The target's N-terminal methionine lay in a site that also took in a helix, a pair of consecutive glycines leading into a strand, and a loop from further along the chain. The target was a CRISPR-associated protein from Bacteroidota, and the binder was a nanobody. All structures here were modelled, so every effect on binding is a prediction rather than a measurement.

Target sequence: MLLNLSNHPSANWSAEQTNAACNRWGGVEDLPFPQIPPTWTTDEVELLAEQYVVKIRQLNPLAVHLMGELTFCFSLVAKLQQIGISCVASTTQRNTIDNPDGTKIASFRFVLFRHFAELYPR

Starting nanobody: QWQLVESGGGLVQAGGSLRLSCTASGFTVSTAYMGWYRQTAGNEREWVAFINRNGSTKYADSVKGRFTISRDNAKNTVYLQMNSLKPEDTAVYYCAAQIGGVSHLSWGQGTPVTVSS

In silico complex, binder last:
Amino acid sequence: MLLNLSNHPSANWSAEQTNAACNRWGGVEDLPFPQIPPTWTTDEVELLAEQYVVKIRQLNPLAVHLMGELTFCFSLVAKLQQIGISCVASTTQRNTIDNPDGTKIASFRFVLFRHFAELYPR
Amino acid sequence: QWQLVESGGGLVQAGGSLRLSCTASGFTVSTAYMGWYRQTAGNEREWVAFINRNGSTKYADSVKGRFTISRDNAKNTVYLQMNSLKPEDTAVYYCAAQIGGVSHLSWGQGTPVTVSS
Repeated sequence: MLLNLSNHPSANWSAEQTNAACNRWGGVEDLPFPQIPPTWTTDEVELLAEQYVVKIRQLNPLAVHLMGELTFCFSLVAKLQQIGISCVASTTQRNTIDNPDGTKIASFRFVLFRHFAELYPR
Repeated sequence: QWQLVESGGGLVQAGGSLRLSCTASGFTVSTAYMGWYRQTAGNEREWVAFINRNGSTKYADSVKGRFTISRDNAKNTVYLQMNSLKPEDTAVYYCAAQIGGVSHLSWGQGTPVTVSS
């Protein structure tokens, strides 16, 4: 299964995104993205990332979908890759439609799951 | 060693029903992520349904409302109830599992389903 570590619950994913995840990883389970207080130091972020590595190993995912606060995401990707767990992010296409009444509508469409670059080549 | 054995495939007329079964041995279905896939000739396998360890289910849009995945822990079996079958449902149906401690999906042999018009 794909472990969804983001603030976008998989129940709210488009059919396109759900099919892509399930076709590739067999299913989706949600793990809410943690609150990362803006006052935290690097060491506090690293400690939380270590705690999440333990949680994620116990869930035994084939890959982790990671979308959220950048410093936590970078730390967690590095740690997960070091133990052989793949990390991905989702990409979206932003479309804007200008209505005749002067209003604008933005829409977002899932495009693909993109792997994070390998930091520890084997 | 573990196995997945599918059964219940066959020939059925459009609008009919079939129930597929996937019996596991060597692991407990309630501890795994279980799913159904299907494949037509010359195409990749496509996802149909899954059931999480907690019993939550999800379906591909093409089968939603017609197919139901379920689990019988006493029989160590996962089912796919297929109702209102259409010719486009014709495929080989595969059971898949992610077993604890395994870093890949495990597959059954497949059971063919043919829906005639």

Residues are numbered sequentially along each chain, not by an antibody scheme. At the start, the binder's framework covered the target helix. W47 lay against target T18, N19, C22 and N23, its backbone hydrogen bonding to N23. Binder Y37 touched N23 and hydrogen bonded to the backbone of target C22 and G26.

In CDR1, Y33 met target M1 and E29. In CDR2, F50 rested on target C22 and G27, and R53 formed a salt bridge with target E29. In CDR3, Q98 engaged target M1, N60 and L62, while L105 contacted target G26 and L62. Each round made one replacement in the parent, the best design up to that point.

## Round 1: F50Y

F50Y in CDR2 increased predicted affinity. The tyrosine ring lay against target C22 and G27 as the phenylalanine had, and its hydroxyl added a hydrogen bond to the backbone of target V28. Elsewhere, binder K58 gained a hydrogen bond to the backbone of target S10, and binder Y37 lost its packing against N23. Tyrosine may have suited this spot because it offered a polar group to the strand's backbone without giving up the ring. The variant became the parent.

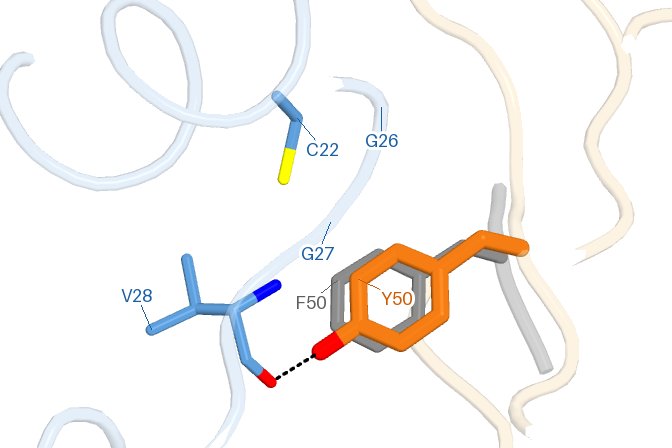
F50Y, with the old side chain in gray, the new one in orange, and target C22, G26, G27 and V28 in blue. Here and below, any dashes link polar atoms that lie close in one sampled model; a bond that most other predictions lack is treated as absent in the text.

## Round 2: Q98L

With Q98L in CDR3, predicted binding was much weaker. The glutamine had hydrogen bonded to the backbone of target M1 and N60 while leaning on L62. Leucine is of similar size, but its side chain cannot form hydrogen bonds, which was the likely cost. The variant could not be placed reliably on the target, so its own contacts were unknown. Q98 was kept.

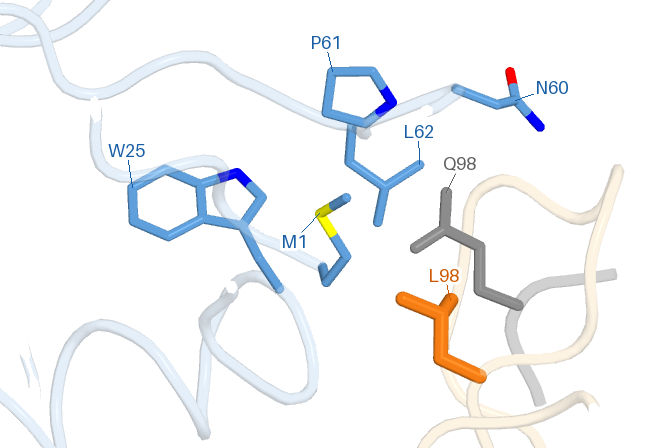
Q98L with target M1, W25, N60, P61 and L62.

## Round 3: Q98D

Q98D was predicted to destabilize the complex greatly. No dependable binding geometry emerged to compare with the glutamine's bridge between target M1 and N60. Aspartate is polar, but it is shorter, negatively charged and unable to donate a hydrogen bond when ionized. Polarity alone was apparently not enough, and the parent stood.

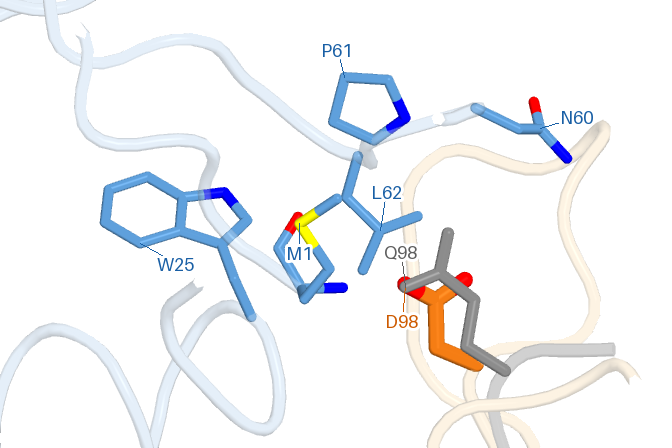
Q98D beside target M1, N60 and L62.

## Round 4: G100P

Predicted binding was stronger with G100P in CDR3. Glycine and proline each only grazed target N60, so the contacts did not explain the gain. Glycine allows a backbone many conformations and proline few, and a less flexible loop may have paid a smaller entropic price on binding. P100 was carried forward with Y50.

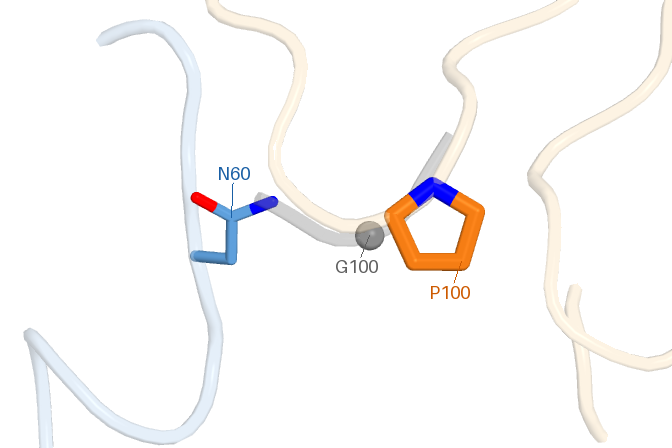
G100P near target N60.

## Round 5: P100I

P100I left predicted affinity about the same. Like proline, isoleucine made only glancing contact with target N60. Its branched beta carbon also restricts the backbone, which was consistent with a benefit from restraint in general rather than from the proline ring itself. The parent retained P100.

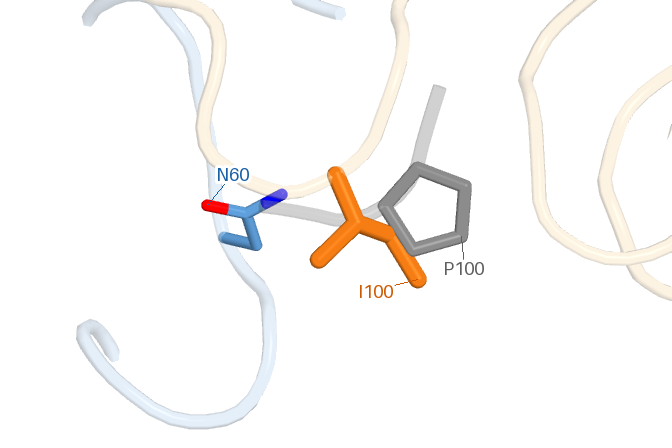
P100I alongside target N60.

## Round 6: Y50F

The reversion Y50F decreased predicted affinity. Phenylalanine still covered target C22 and G27 and also touched V28, but the hydrogen bond to the V28 backbone was gone. New hydrogen bonds, from binder Y37 to the backbone of target G26 and from the backbone of binder I99 to target N60, did not compensate. As in round 1, the hydroxyl appeared useful, and Y50 stayed.

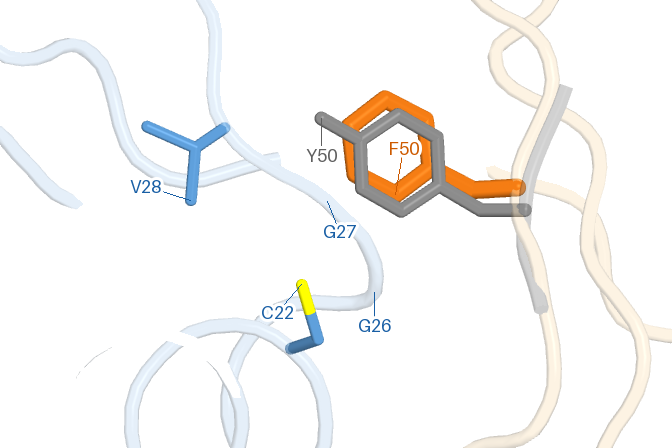
Y50F with target C22, G26, G27 and V28.

## Round 7: Q98D

Q98D, now made in the parent carrying F50Y+G100P, again gave far weaker predicted binding. The glutamine that had engaged target M1, N60 and L62 was removed, and the variant's placement was again uncertain. Having proline nearby in CDR3 evidently did not make aspartate tolerable. The replacement was dropped.

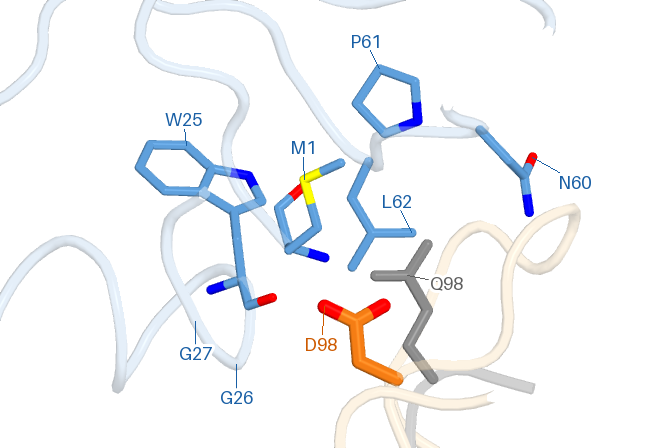
The Q98D variant laid onto the earlier design's pose, with target M1, W25, N60 and L62.

## Round 8: L105F

Predicted affinity decreased sharply with L105F in CDR3. In this parent, leucine fitted against target W25, G26 and L62. Phenylalanine kept G26 and L62 but lost W25, while binder Y37 gained a hydrogen bond to the G26 backbone. A larger hydrophobic group need not pack better: the flat, rigid ring probably matched this surface less well than the branched leucine. L105 was retained.

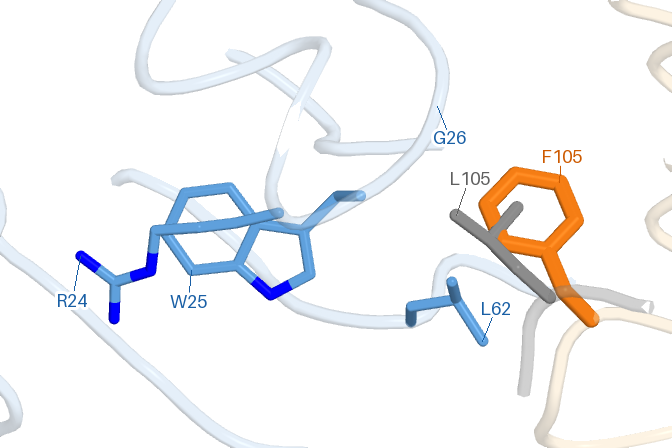
L105F with target R24, W25, G26 and L62.

## Round 9: Q98N

Q98N was predicted to destabilize the complex, though less severely than leucine or aspartate at this position. Asparagine kept the hydrogen bond to the backbone of target M1 and the contact with L62, but lost the bond to N60. It carries the same amide as glutamine on a chain one methylene shorter. The comparison suggested that the amide supplied the chemistry and the extra length supplied the reach. The parent was unchanged.

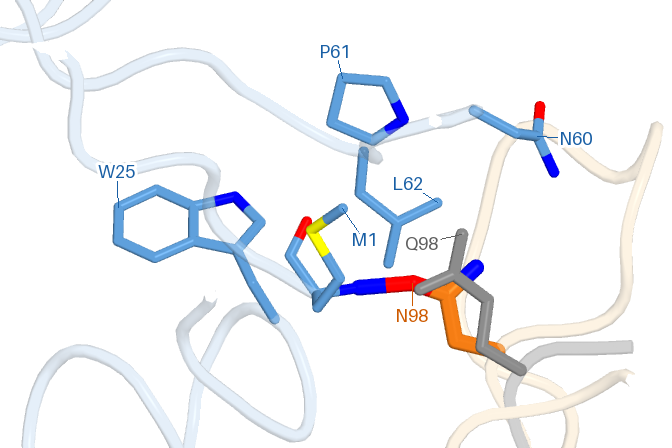
Q98N among target M1, W25, N60, P61 and L62.

## Round 10: Q98F

Q98F caused a large decrease in predicted affinity. The modelled arrangement was too uncertain to assign contacts to the phenylalanine. Its bulky ring had no means of replacing the glutamine's hydrogen bonds to target M1 and N60, in keeping with the apparent need for an amide here. Glutamine remained.

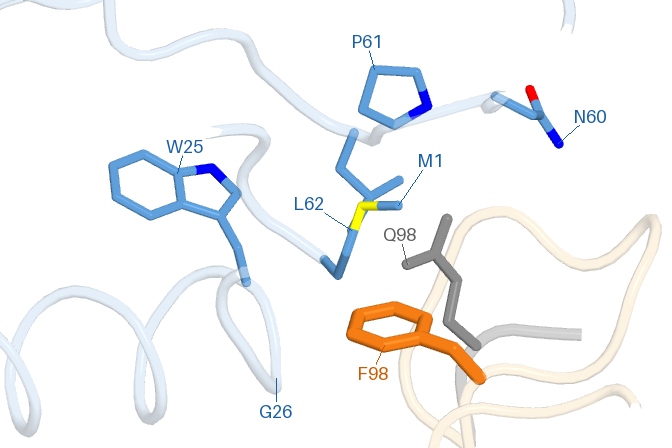
Q98F with target M1, W25, G26, N60 and L62.

## Round 11: P100V

With P100V, predicted binding was essentially unchanged. Valine, like the proline before it, scarcely reached target N60. Proline, isoleucine and valine thus performed alike despite their different shapes, and all limit backbone freedom more than glycine does. P100 stayed in the parent.

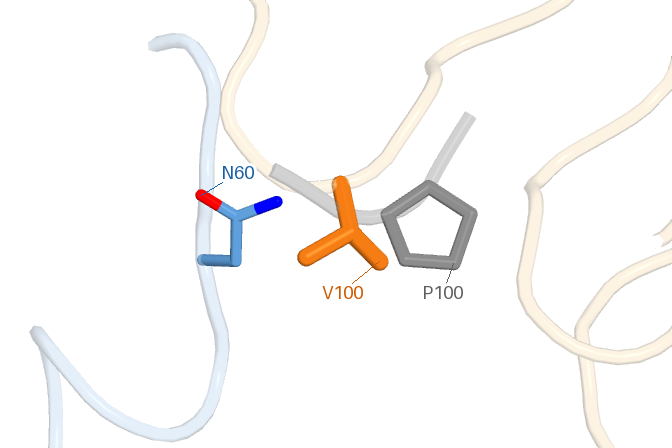
P100V next to target N60.

## Round 12: H104W

H104W in CDR3 made predicted binding weaker. Histidine had only brushed target L62, and the larger tryptophan did no more, although binder Y37 regained its packing against target N23. These contacts did not account for the loss. H104 was kept.

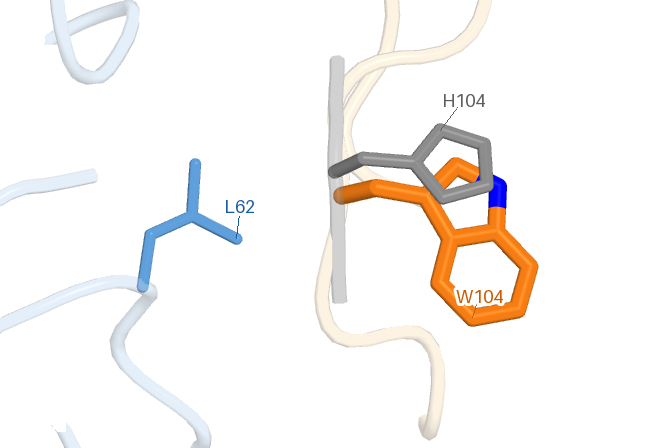
H104W near target L62.

## Round 13: Y33L

Y33L in CDR1 was predicted to stabilize the complex. Tyrosine had rested on target M1 and hydrogen bonded to E29. Leucine gave up that bond, kept M1 and added contact with target G26. A compact aliphatic side chain may have fitted more closely between the methionine and the glycine, which has no side chain to hold a neighbour away. Hydrogen bonds also compete with water, so losing one can cost little. The parent became Y33L+F50Y+G100P.

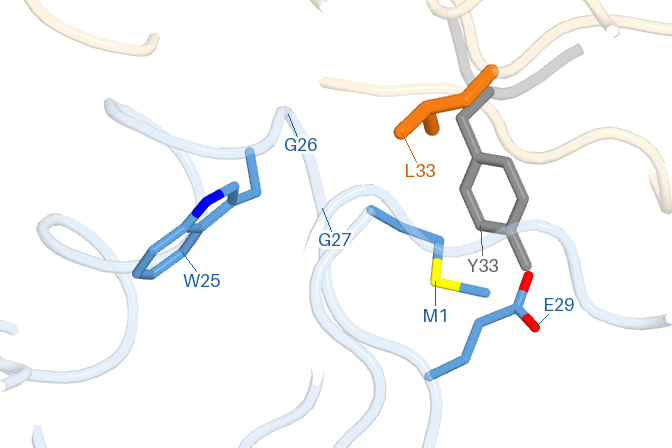
Y33L with target M1, W25, G26, G27 and E29.

## Round 14: L105Y

Predicted binding was far weaker after L105Y. Leucine had nestled against target W25, G26 and L62, whereas the tyrosine variant yielded no trustworthy placement. Together with round 8, this suggested that the space accommodated an aromatic ring poorly, with or without a hydroxyl. Leucine stayed.

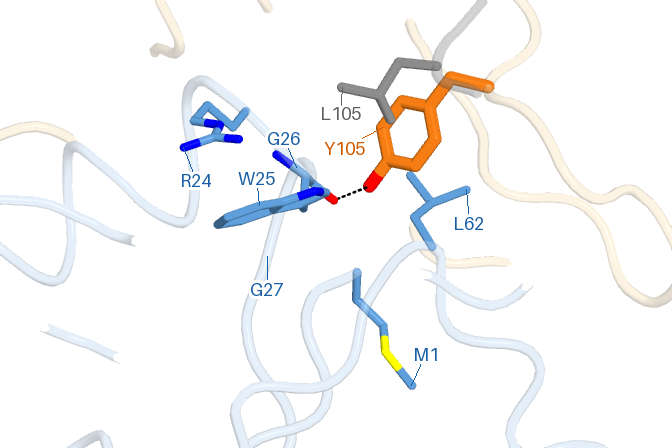
L105Y with target R24, W25, G26 and L62.

## Round 15: H104L

H104L decreased predicted affinity by a wide margin. Histidine and leucine each made only marginal contact with target L62, leaving the result unexplained. Since tryptophan had also been unfavourable, histidine may have helped to shape CDR3, but the contacts gave no direct evidence of that. The parent kept H104.

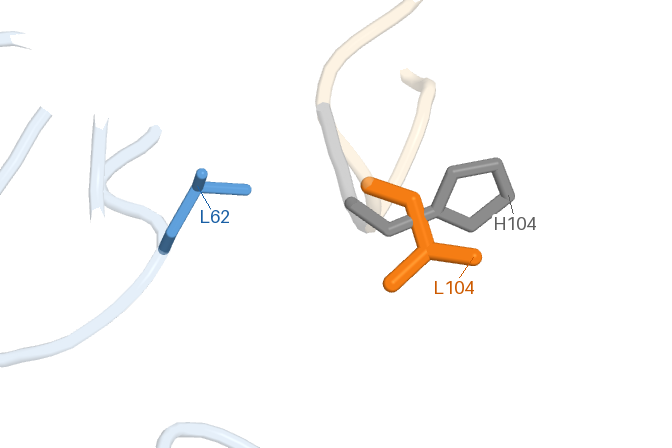
H104L beside target L62.

## Round 16: Y50F

Y50F, this time in the parent carrying L33, was predicted to destabilize the complex strongly. Either ring lay against target C22 and G27, and elsewhere binder K58 lost its contact with target T18. In this parent's model, Y50 showed no hydrogen bond to target V28, so that bond alone could not explain the preference. Tyrosine had nevertheless outperformed phenylalanine in every comparison, and it was retained.

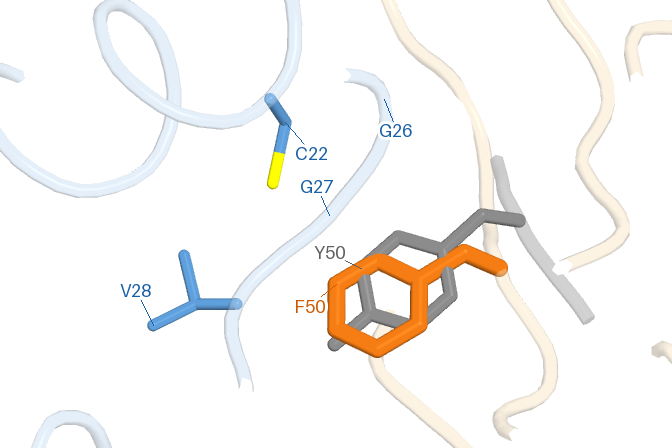
Y50F alongside target C22, G26, G27 and V28.

## Round 17: N54Y

Predicted affinity increased with N54Y in CDR2. Asparagine had made no consistent contact with the target, whereas tyrosine lay against target E29. The neighbouring binder residue R53 also gained a hydrogen bond to the backbone of target L59. The longer side chain probably extended the interface, since a ring can pack along a glutamate's methylene groups. Y54 was carried forward.

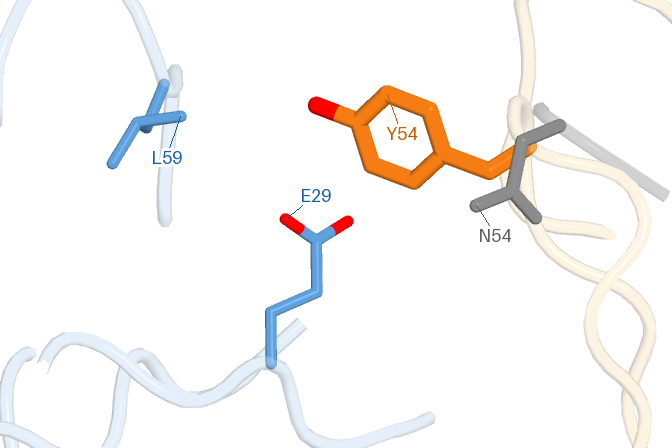
N54Y with target E29 and L59.

## What the predictions favored

The best design was Y33L+F50Y+N54Y+G100P. Its predicted binding was much stronger than that of the starting nanobody, and its interface was modelled with confidence.

Final nanobody: QWQLVESGGGLVQAGGSLRLSCTASGFTVSTALMGWYRQTAGNEREWVAYINRYGSTKYADSVKGRFTISRDNAKNTVYLQMNSLKPEDTAVYYCAAQIPGVSHLSWGQGTPVTVSS

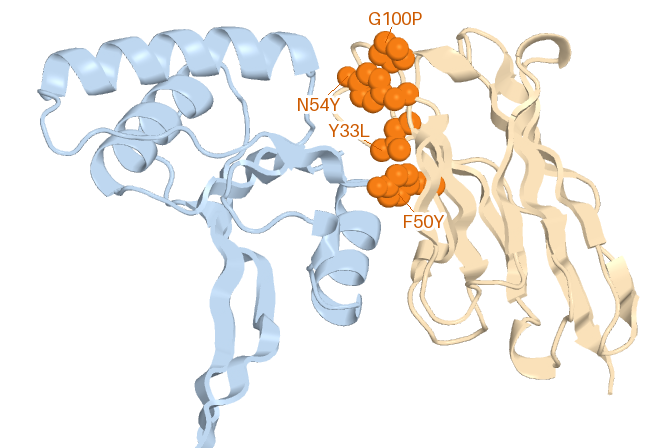
The whole final complex, with the target in pale blue, the binder in pale orange and the side chains of Y33L+F50Y+N54Y+G100P as orange spheres.

The predictions favored a binder that combined close packing with hydrogen bonds to the target's backbone. In CDR3, this meant glutamine at 98, with an amide able to span target M1 and N60, and leucine at 105, against target W25, G26 and L62. In the other loops, they favored leucine at 33 against target M1 and G26, tyrosine at 50 over target C22 and G27, and tyrosine at 54 beside target E29. Binder Y37 and W47 on the helix and the R53 salt bridge also carried the interface, although these positions were never varied.

Positions with little target contact mattered too. At binder position 100, proline was preferred to glycine, with isoleucine and valine about as good as proline. At 104, histidine was preferred to tryptophan or leucine. Above all, the predictions argued against removing or shortening the amide side chain at 98, placing an aromatic ring at 105, and giving up the hydroxyl at 50.